Client: The target is a bacterial peptidase C39 domain-containing protein.

Target sequence: MTQPAADKVRFKFVTQCPRDDGCGVFVLQMLTGKPYDQIAGMIDWGAQTNHYTTWKELRGVLTELGWQTGGLRKAENWGDVCGVAVVHVEGDHFILYDADNAVFYDPGQPDGPDLHSRLVPLNYLAVQSPENGVQVPGPEPGIHAGPDGPRR

Starting minibinder sequence: QKRILSEEEIERYIRMLEDAKEFYADYPKENEEEESIEEFVEEFLEDYSDYFSPDMRPIMKQILKRVLSSGSLSREEIKEIIREAFSSQ

A model of the two together, with the target as the first chain:
Amino acid sequence: MTQPAADKVRFKFVTQCPRDDGCGVFVLQMLTGKPYDQIAGMIDWGAQTNHYTTWKELRGVLTELGWQTGGLRKAENWGDVCGVAVVHVEGDHFILYDADNAVFYDPGQPDGPDLHSRLVPLNYLAVQSPENGVQVPGPEPGIHAGPDGPRR
Amino acid sequence: QKRILSEEEIERYIRMLEDAKEFYADYPKENEEEESIEEFVEEFLEDYSDYFSPDMRPIMKQILKRVLSSGSLSREEIKEIIREAFSSQ
């Protein structure tokens, strides 16, 4: 376990342990900062009693929360992954990867984020927060209800 | 020869097949539809090979081709395709 420096850790780590399911939901919890139950409540589990997710479900939650997502892409190795990404790895498992800082957030690891991973990536979805694509910090619409709206 | 699938196996196969649909939507389709499906299926099943036992690869290939060729399918329709494929063996 190689702990990253605190200024490289952009997400509050949450482990799924001792659960053996829910990794996709925990990844989205770390990424978005939303509570587990809120994210899980956005998915129709049907008859499933475990919280295993598909890419469609993960992308659907992110889209509903206003996040920008790229296309699903194949990863031959970790160097193929750019930016912040949700990564499907061997073993029916999802992790969060911050390629900008080379920090792995594996909810299956109880010890926290790591600078190294033995996991084998298969495919990934690059993500961007709503703040980068849809909203400008500063005056909120309801606070500054001028004729031109939230523009400053 | 007939195999009774557990609900857990069926659910895992449904997740795999739904992921395949998501990936195929973005897959480059430079060839005829049937040829493009064939290329995609081989690459996809290799990446998802830990979802099924190796002896099931031919039936998974058959199911996946059918699912990708059928357009928009619900989870229940996919489940029925899985059950049909295994019951016909």

Consultant: All structures and binding changes here are computed rather than measured, reflecting how a structure prediction model rates each variant's interface.

Client: What does Tyr48→Asn do to the starting binder?

Consultant: Predicted binding is greatly reduced. Tyr48, on the binder's second helix, rests against the target's His88, and with asparagine there the model finds no reliable bound arrangement. The small amide probably cannot replace the surface of the aromatic ring. The starting design remains the incumbent, the best so far.

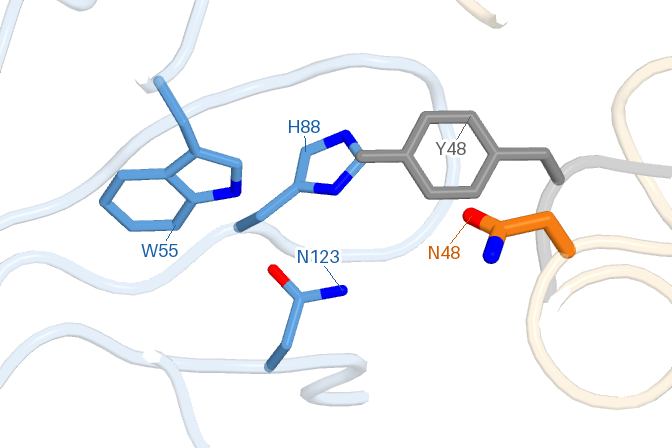
Tyr48→Asn in close-up, with the old side chain gray, the new one orange, and target residues Trp55, His88 and Asn123 blue. Only one of the repeated predictions is pictured each time, with dashes for its possible hydrogen bonds; some don't hold up in repeat predictions, and the text doesn't count them.

Client: What about its neighbour, with Asp47→Glu?

Consultant: This variant's predicted binding is sharply reduced. Asp47 lies against the target's Lys74 and forms a salt bridge with it, while the glutamate version cannot be placed with confidence. The charge is the same, so the extra length or flexibility may matter in this design, but the contacts don't settle it.

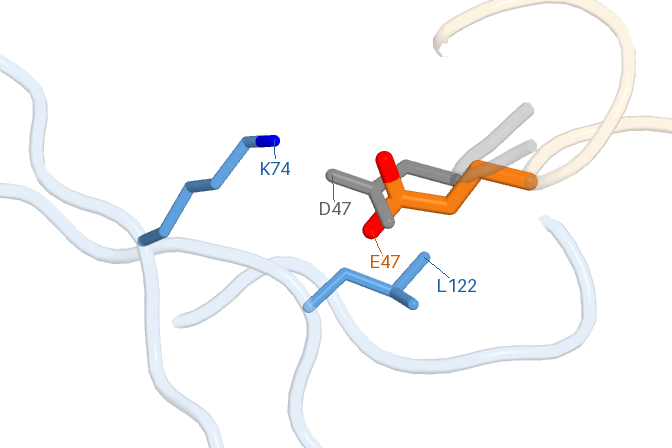
Asp47→Glu, shown with the target's Lys74 and Leu122.

Client: How does Asp26→Gly fare?

Consultant: It leaves predicted binding much reduced. Asp26, on the first helix, pairs with the positive charge of the target's Arg59. Glycine has no side chain to make that salt bridge and also tends to loosen helices. Either effect could explain why the variant lacks a convincing binding mode.

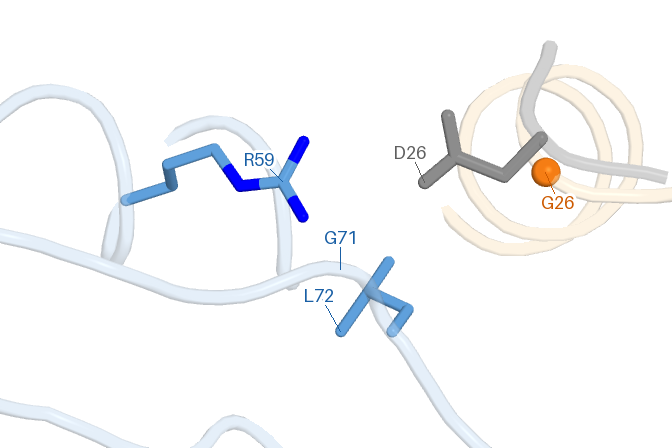
Asp26→Gly, laid onto the earlier design's pose beside the target's Arg59, Gly71 and Leu72.

Client: And Phe23→Tyr?

Consultant: Predicted binding is reduced by a wide margin. Phe23 extends from the first helix to meet the target's Trp55, Leu72 and Asn123. Tyrosine adds only a hydroxyl, yet the binder's placement becomes uncertain. I infer that this largely hydrophobic patch has little tolerance for extra bulk or a buried polar group.

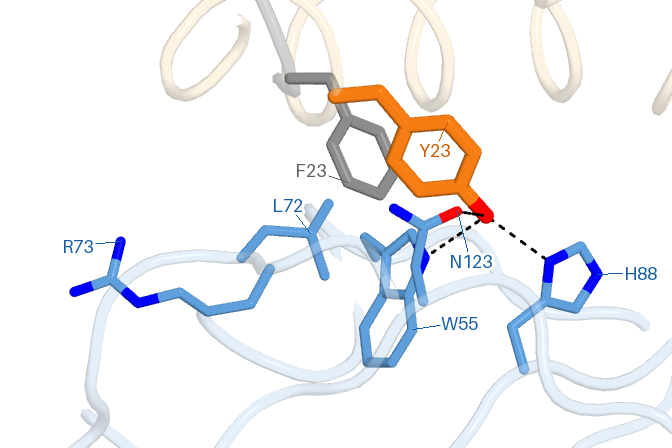
Phe23→Tyr among the target's Trp55, Leu72, Arg73, His88 and Asn123.

Client: What happens with Glu11→Ser?

Consultant: Predicted binding is improved, and this variant becomes the incumbent. Position 11 is on the first helix at the edge of the interface, where glutamate and serine alike only graze the target's Gln48. Shedding a negative charge from a very acidic binder might help, but the contacts don't explain the gain.

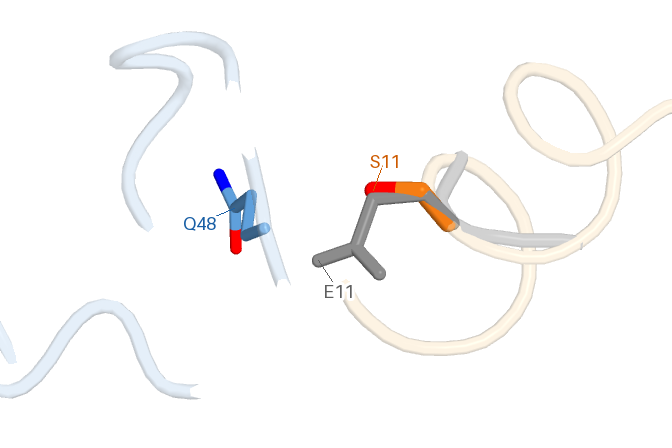
Glu11→Ser near the target's Gln48, with the old binder laid onto the new pose.

Client: With Ser11 in place, what does Glu22→Lys do?

Consultant: The result is strongly reduced predicted binding. Glu22, on the first helix, lies along the target's Lys56 and Leu72 and forms a salt bridge with its Arg59. Lysine would bring a positive charge to an already positive patch, and repulsion plausibly adds to the loss of the bridge. No trustworthy complex emerges.

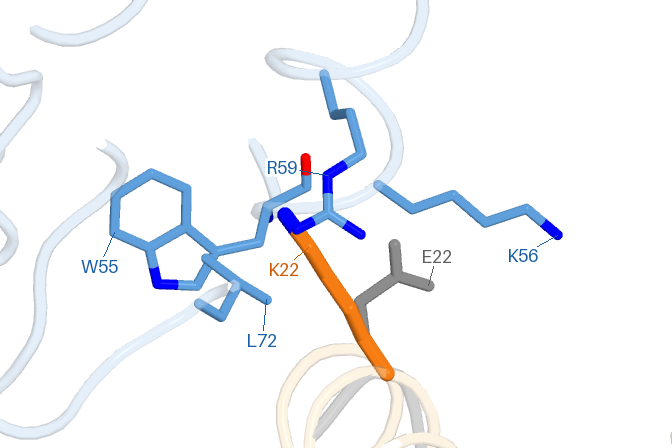
Glu22→Lys, laid onto the earlier design's pose with the target's Trp55, Lys56, Arg59 and Leu72.

Client: How does Tyr48→Asn behave in the Ser11 design?

Consultant: Here too, predicted binding is greatly reduced. In this incumbent, Tyr48 hydrogen-bonds to the target's His88 as well as leaning on it. Asparagine can form hydrogen bonds, but it is probably too short to do the same job, and the model cannot settle on where the variant sits.

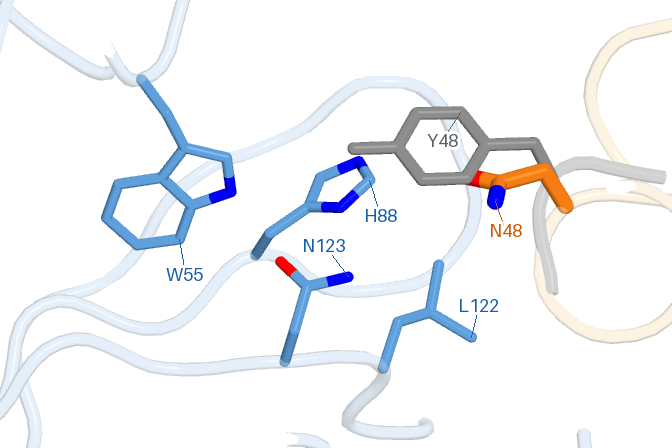
Tyr48→Asn, superimposed on the earlier design's pose with the target's Trp55, His88, Leu122 and Asn123.

Client: What comes of Ser49→Pro?

Consultant: Predicted binding is heavily reduced. Ser49 makes no lasting contact with the target, yet proline there leaves the docking uncertain. Proline lacks the backbone amide hydrogen that a helix relies on, so it may distort the second helix and displace the binder's nearby Asp47, Tyr48 and Tyr51.

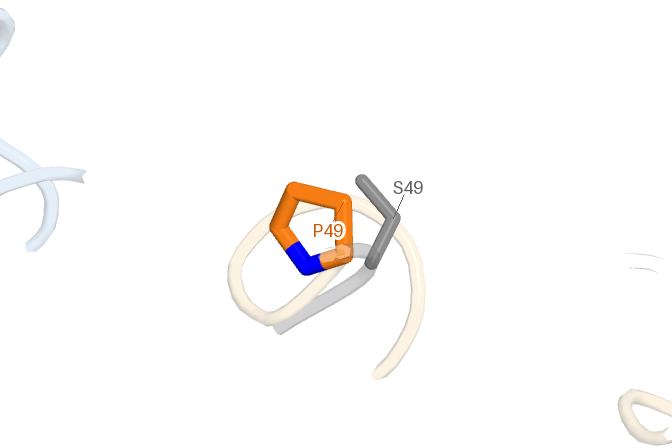
Ser49→Pro, with no target residue close enough to be drawn.

Client: And if the substitution is Tyr48→Leu?

Consultant: That variant shows much reduced predicted binding. Tyrosine's packing and hydrogen bond with the target's His88 give way to a complex too uncertain to interpret. Leucine is hydrophobic but has neither a flat ring nor a hydroxyl. Taken with asparagine, it suggests that this site needs tyrosine's reach and shape, and perhaps its polar tip.

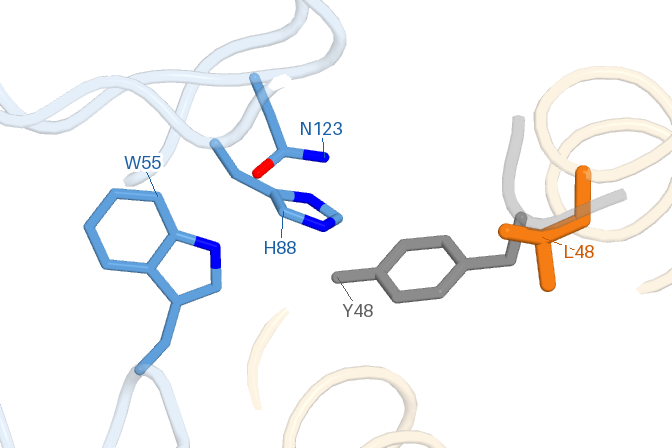
Tyr48→Leu, laid onto the earlier design's pose near the target's Trp55, His88 and Asn123.

Client: What is the effect of Arg12→Asn?

Consultant: Predicted binding is steeply reduced. Arg12, on the first helix, only brushes the target's Asp92, but the asparagine variant has no dependable placement. So light a contact hardly explains the loss. Arginine may attract that aspartate from a distance, or support the helix better than asparagine does.

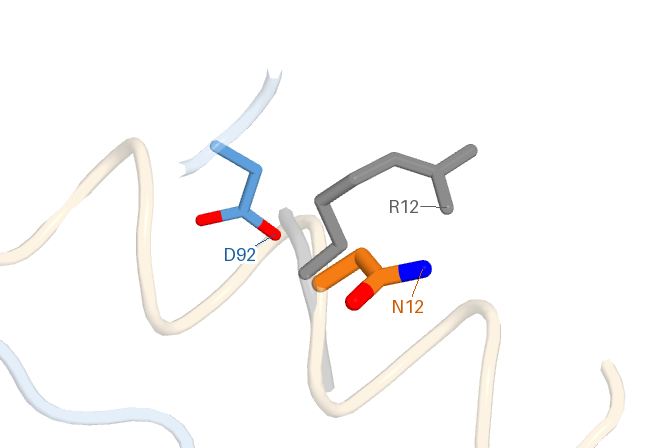
Arg12→Asn, overlaid on the earlier design's pose with the target's Asp92.

Client: Where does Glu33→Gly leave things?

Consultant: With improved predicted binding, so Gly33 joins Ser11 in the incumbent. The position lies in a binder loop, and neither residue keeps up any contact with the target. The cause is presumably indirect: glycine may let the loop turn more easily, or ease repulsion within a run of glutamates.

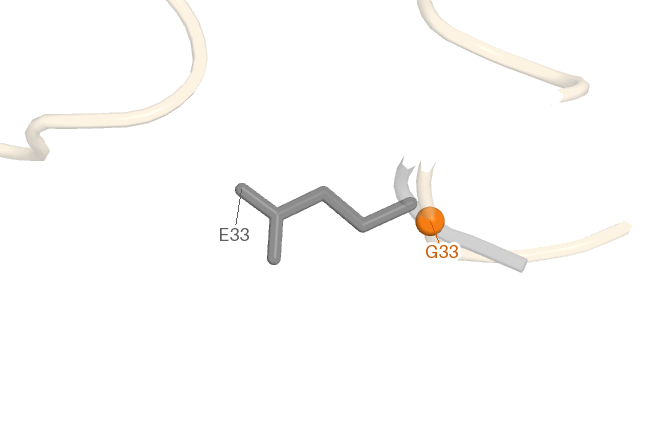
Glu33→Gly, with no target residue near enough to appear.

Client: What does Glu22→Gln do on that background?

Consultant: Predicted binding is severely reduced. Glutamate still lies against the target's Lys56 and Leu72 and bridges to its Arg59, whereas glutamine yields no well-defined complex. Glutamine is nearly the same size but neutral, so this result and the lysine one both point to the negative charge as what matters.

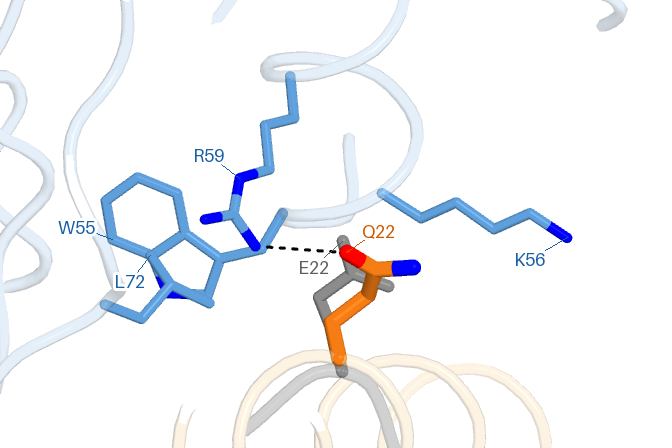
Glu22→Gln beside the target's Trp55, Lys56, Arg59 and Leu72.

Client: How does Asp47→Glu fare in the present incumbent?

Consultant: This time predicted binding is improved, and Glu47 is carried forward. Aspartate makes a salt bridge with the target's Lys74. Glutamate instead lies against Lys74, Leu122 and Asn123 of the target and hydrogen-bonds to Asn123. The binder's Tyr48 also gains a hydrogen bond to Asn123, and its Asp50 comes to rest on the target's Glu90.

The longer side chain seems to reach further across this surface. Since the same substitution sharply reduces predicted binding in the starting design, its value apparently depends on Ser11, Gly33 or both, though the contacts don't show how.

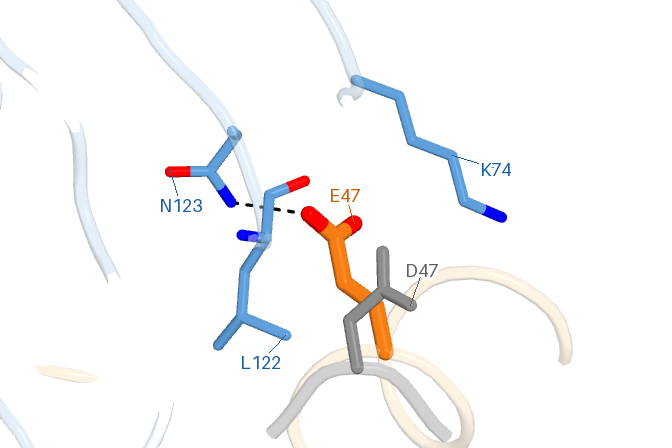
Asp47→Glu with the target's Lys74, Leu122 and Asn123.

Client: What about Tyr51→Glu?

Consultant: It gives greatly reduced predicted binding. Tyr51, on the second helix, sits against the target's His88 and Asp92 and hydrogen-bonds to both. With glutamate, the model loses confidence in the bound arrangement. Removing the ring and bringing a negative charge toward Asp92 are both likely costs.

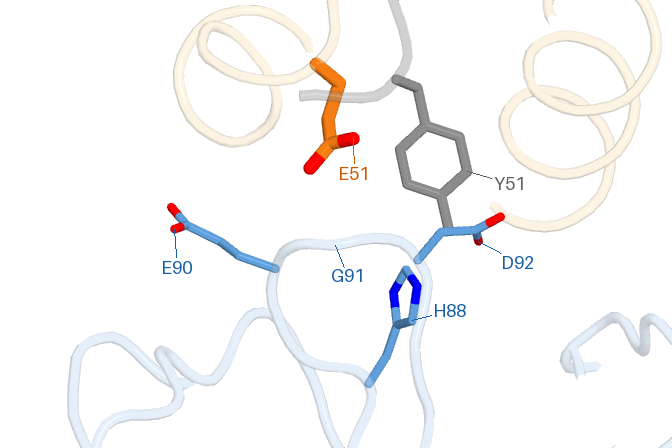
Tyr51→Glu near the target's His88, Glu90, Gly91 and Asp92.

Client: And Phe23→Val?

Consultant: Predicted binding is improved, making this variant the incumbent. Where phenylalanine presses against the target's Trp55, Leu72 and Asn123, valine only skims them, but its neighbours gain contacts. The binder's Glu22 now meets Trp55, and its Asp26 lies against the target's Gly71 and hydrogen-bonds to the backbone of Leu72. A smaller side chain may let the first helix settle closer, which would also fit the loss with the bulkier tyrosine.

The second helix gives up a little in exchange. Glu47 loses its hydrogen bond to the target's Asn123, and Asp50 and Tyr51 lose their packing against the target's Glu90 and His88, respectively.

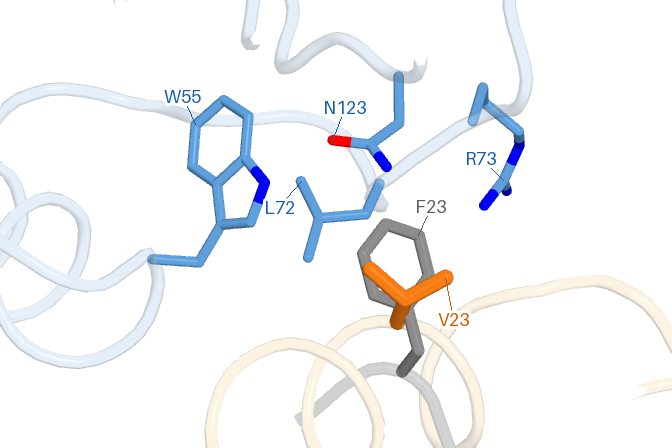
Phe23→Val among the target's Trp55, Leu72, Arg73 and Asn123.

Client: With Val23 in place, what does Tyr48→Asn do?

Consultant: Once more, predicted binding is greatly reduced. Tyr48 here lies against the target's His88 and Leu122 and hydrogen-bonds to its Asn123, while asparagine scarcely reaches His88. The binder also loses the salt bridge from Glu47 to the target's Lys74 and the hydrogen bond from Tyr51 to His88. That suggests Tyr48 helps hold this whole stretch of helix in position.

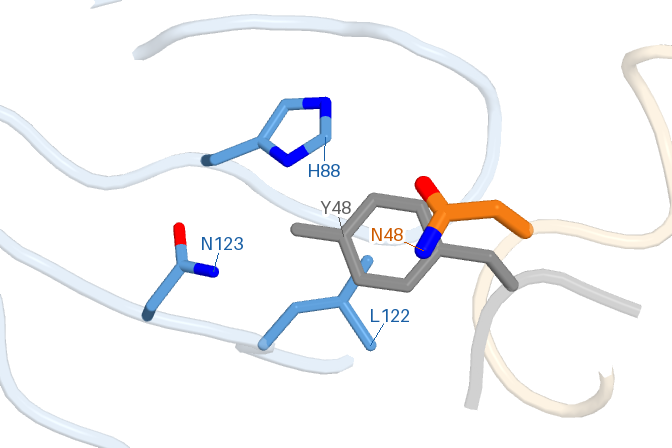
Tyr48→Asn with the target's His88, Leu122 and Asn123.

Client: Which design comes out best overall?

Consultant: The incumbent carrying Glu11→Ser + Phe23→Val + Glu33→Gly + Asp47→Glu. Its predicted binding is greatly improved over the start, and its interface is modelled with confidence.

Final sequence: QKRILSEEEISRYIRMLEDAKEVYADYPKENEGEESIEEFVEEFLEEYSDYFSPDMRPIMKQILKRVLSSGSLSREEIKEIIREAFSSQ

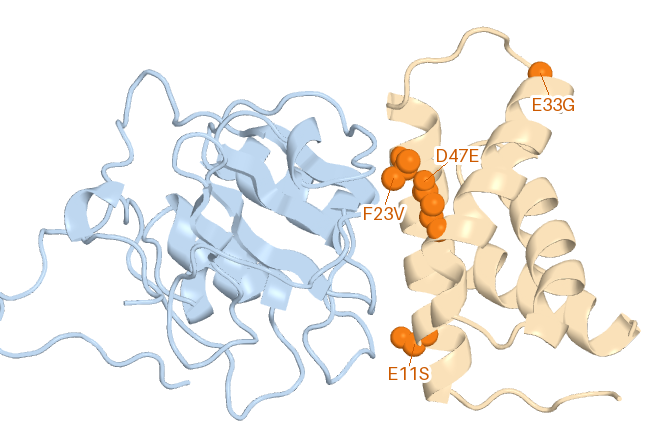
The whole final complex, with the target pale blue, the binder pale orange and the side chains that differ from the start as orange spheres.

Client: So what does this target want from a binder?

Consultant: The predictions favor acidic side chains at binder positions 22 and 26, facing the target's Arg59, and tyrosines at 48 and 51, combining ring packing with hydrogen bonds around the target's His88, Asp92 and Asn123. At 23, they prefer a small hydrophobic residue, valine, to phenylalanine. At 47, facing the target's Lys74, glutamate beats aspartate only in the design that already has Ser11 and Gly33, both of which seem to help indirectly.

Other contacts in the final model are untested by substitution. The binder's Arg15, Glu43 and Arg75 form salt bridges with the target's Asp92, Lys74 and Glu57, respectively. Its Asp19 hydrogen-bonds to the backbone of the target's Trp55, and its Tyr27 and Pro28 cover the target loop around Arg73.

The predictions argue against removing the negative charge at binder position 22 or 26, swapping either interface tyrosine for a shorter, non-aromatic residue, or placing tyrosine at 23. They also disfavor proline at 49 and asparagine at 12, so even helix positions with little or no target contact deserve care.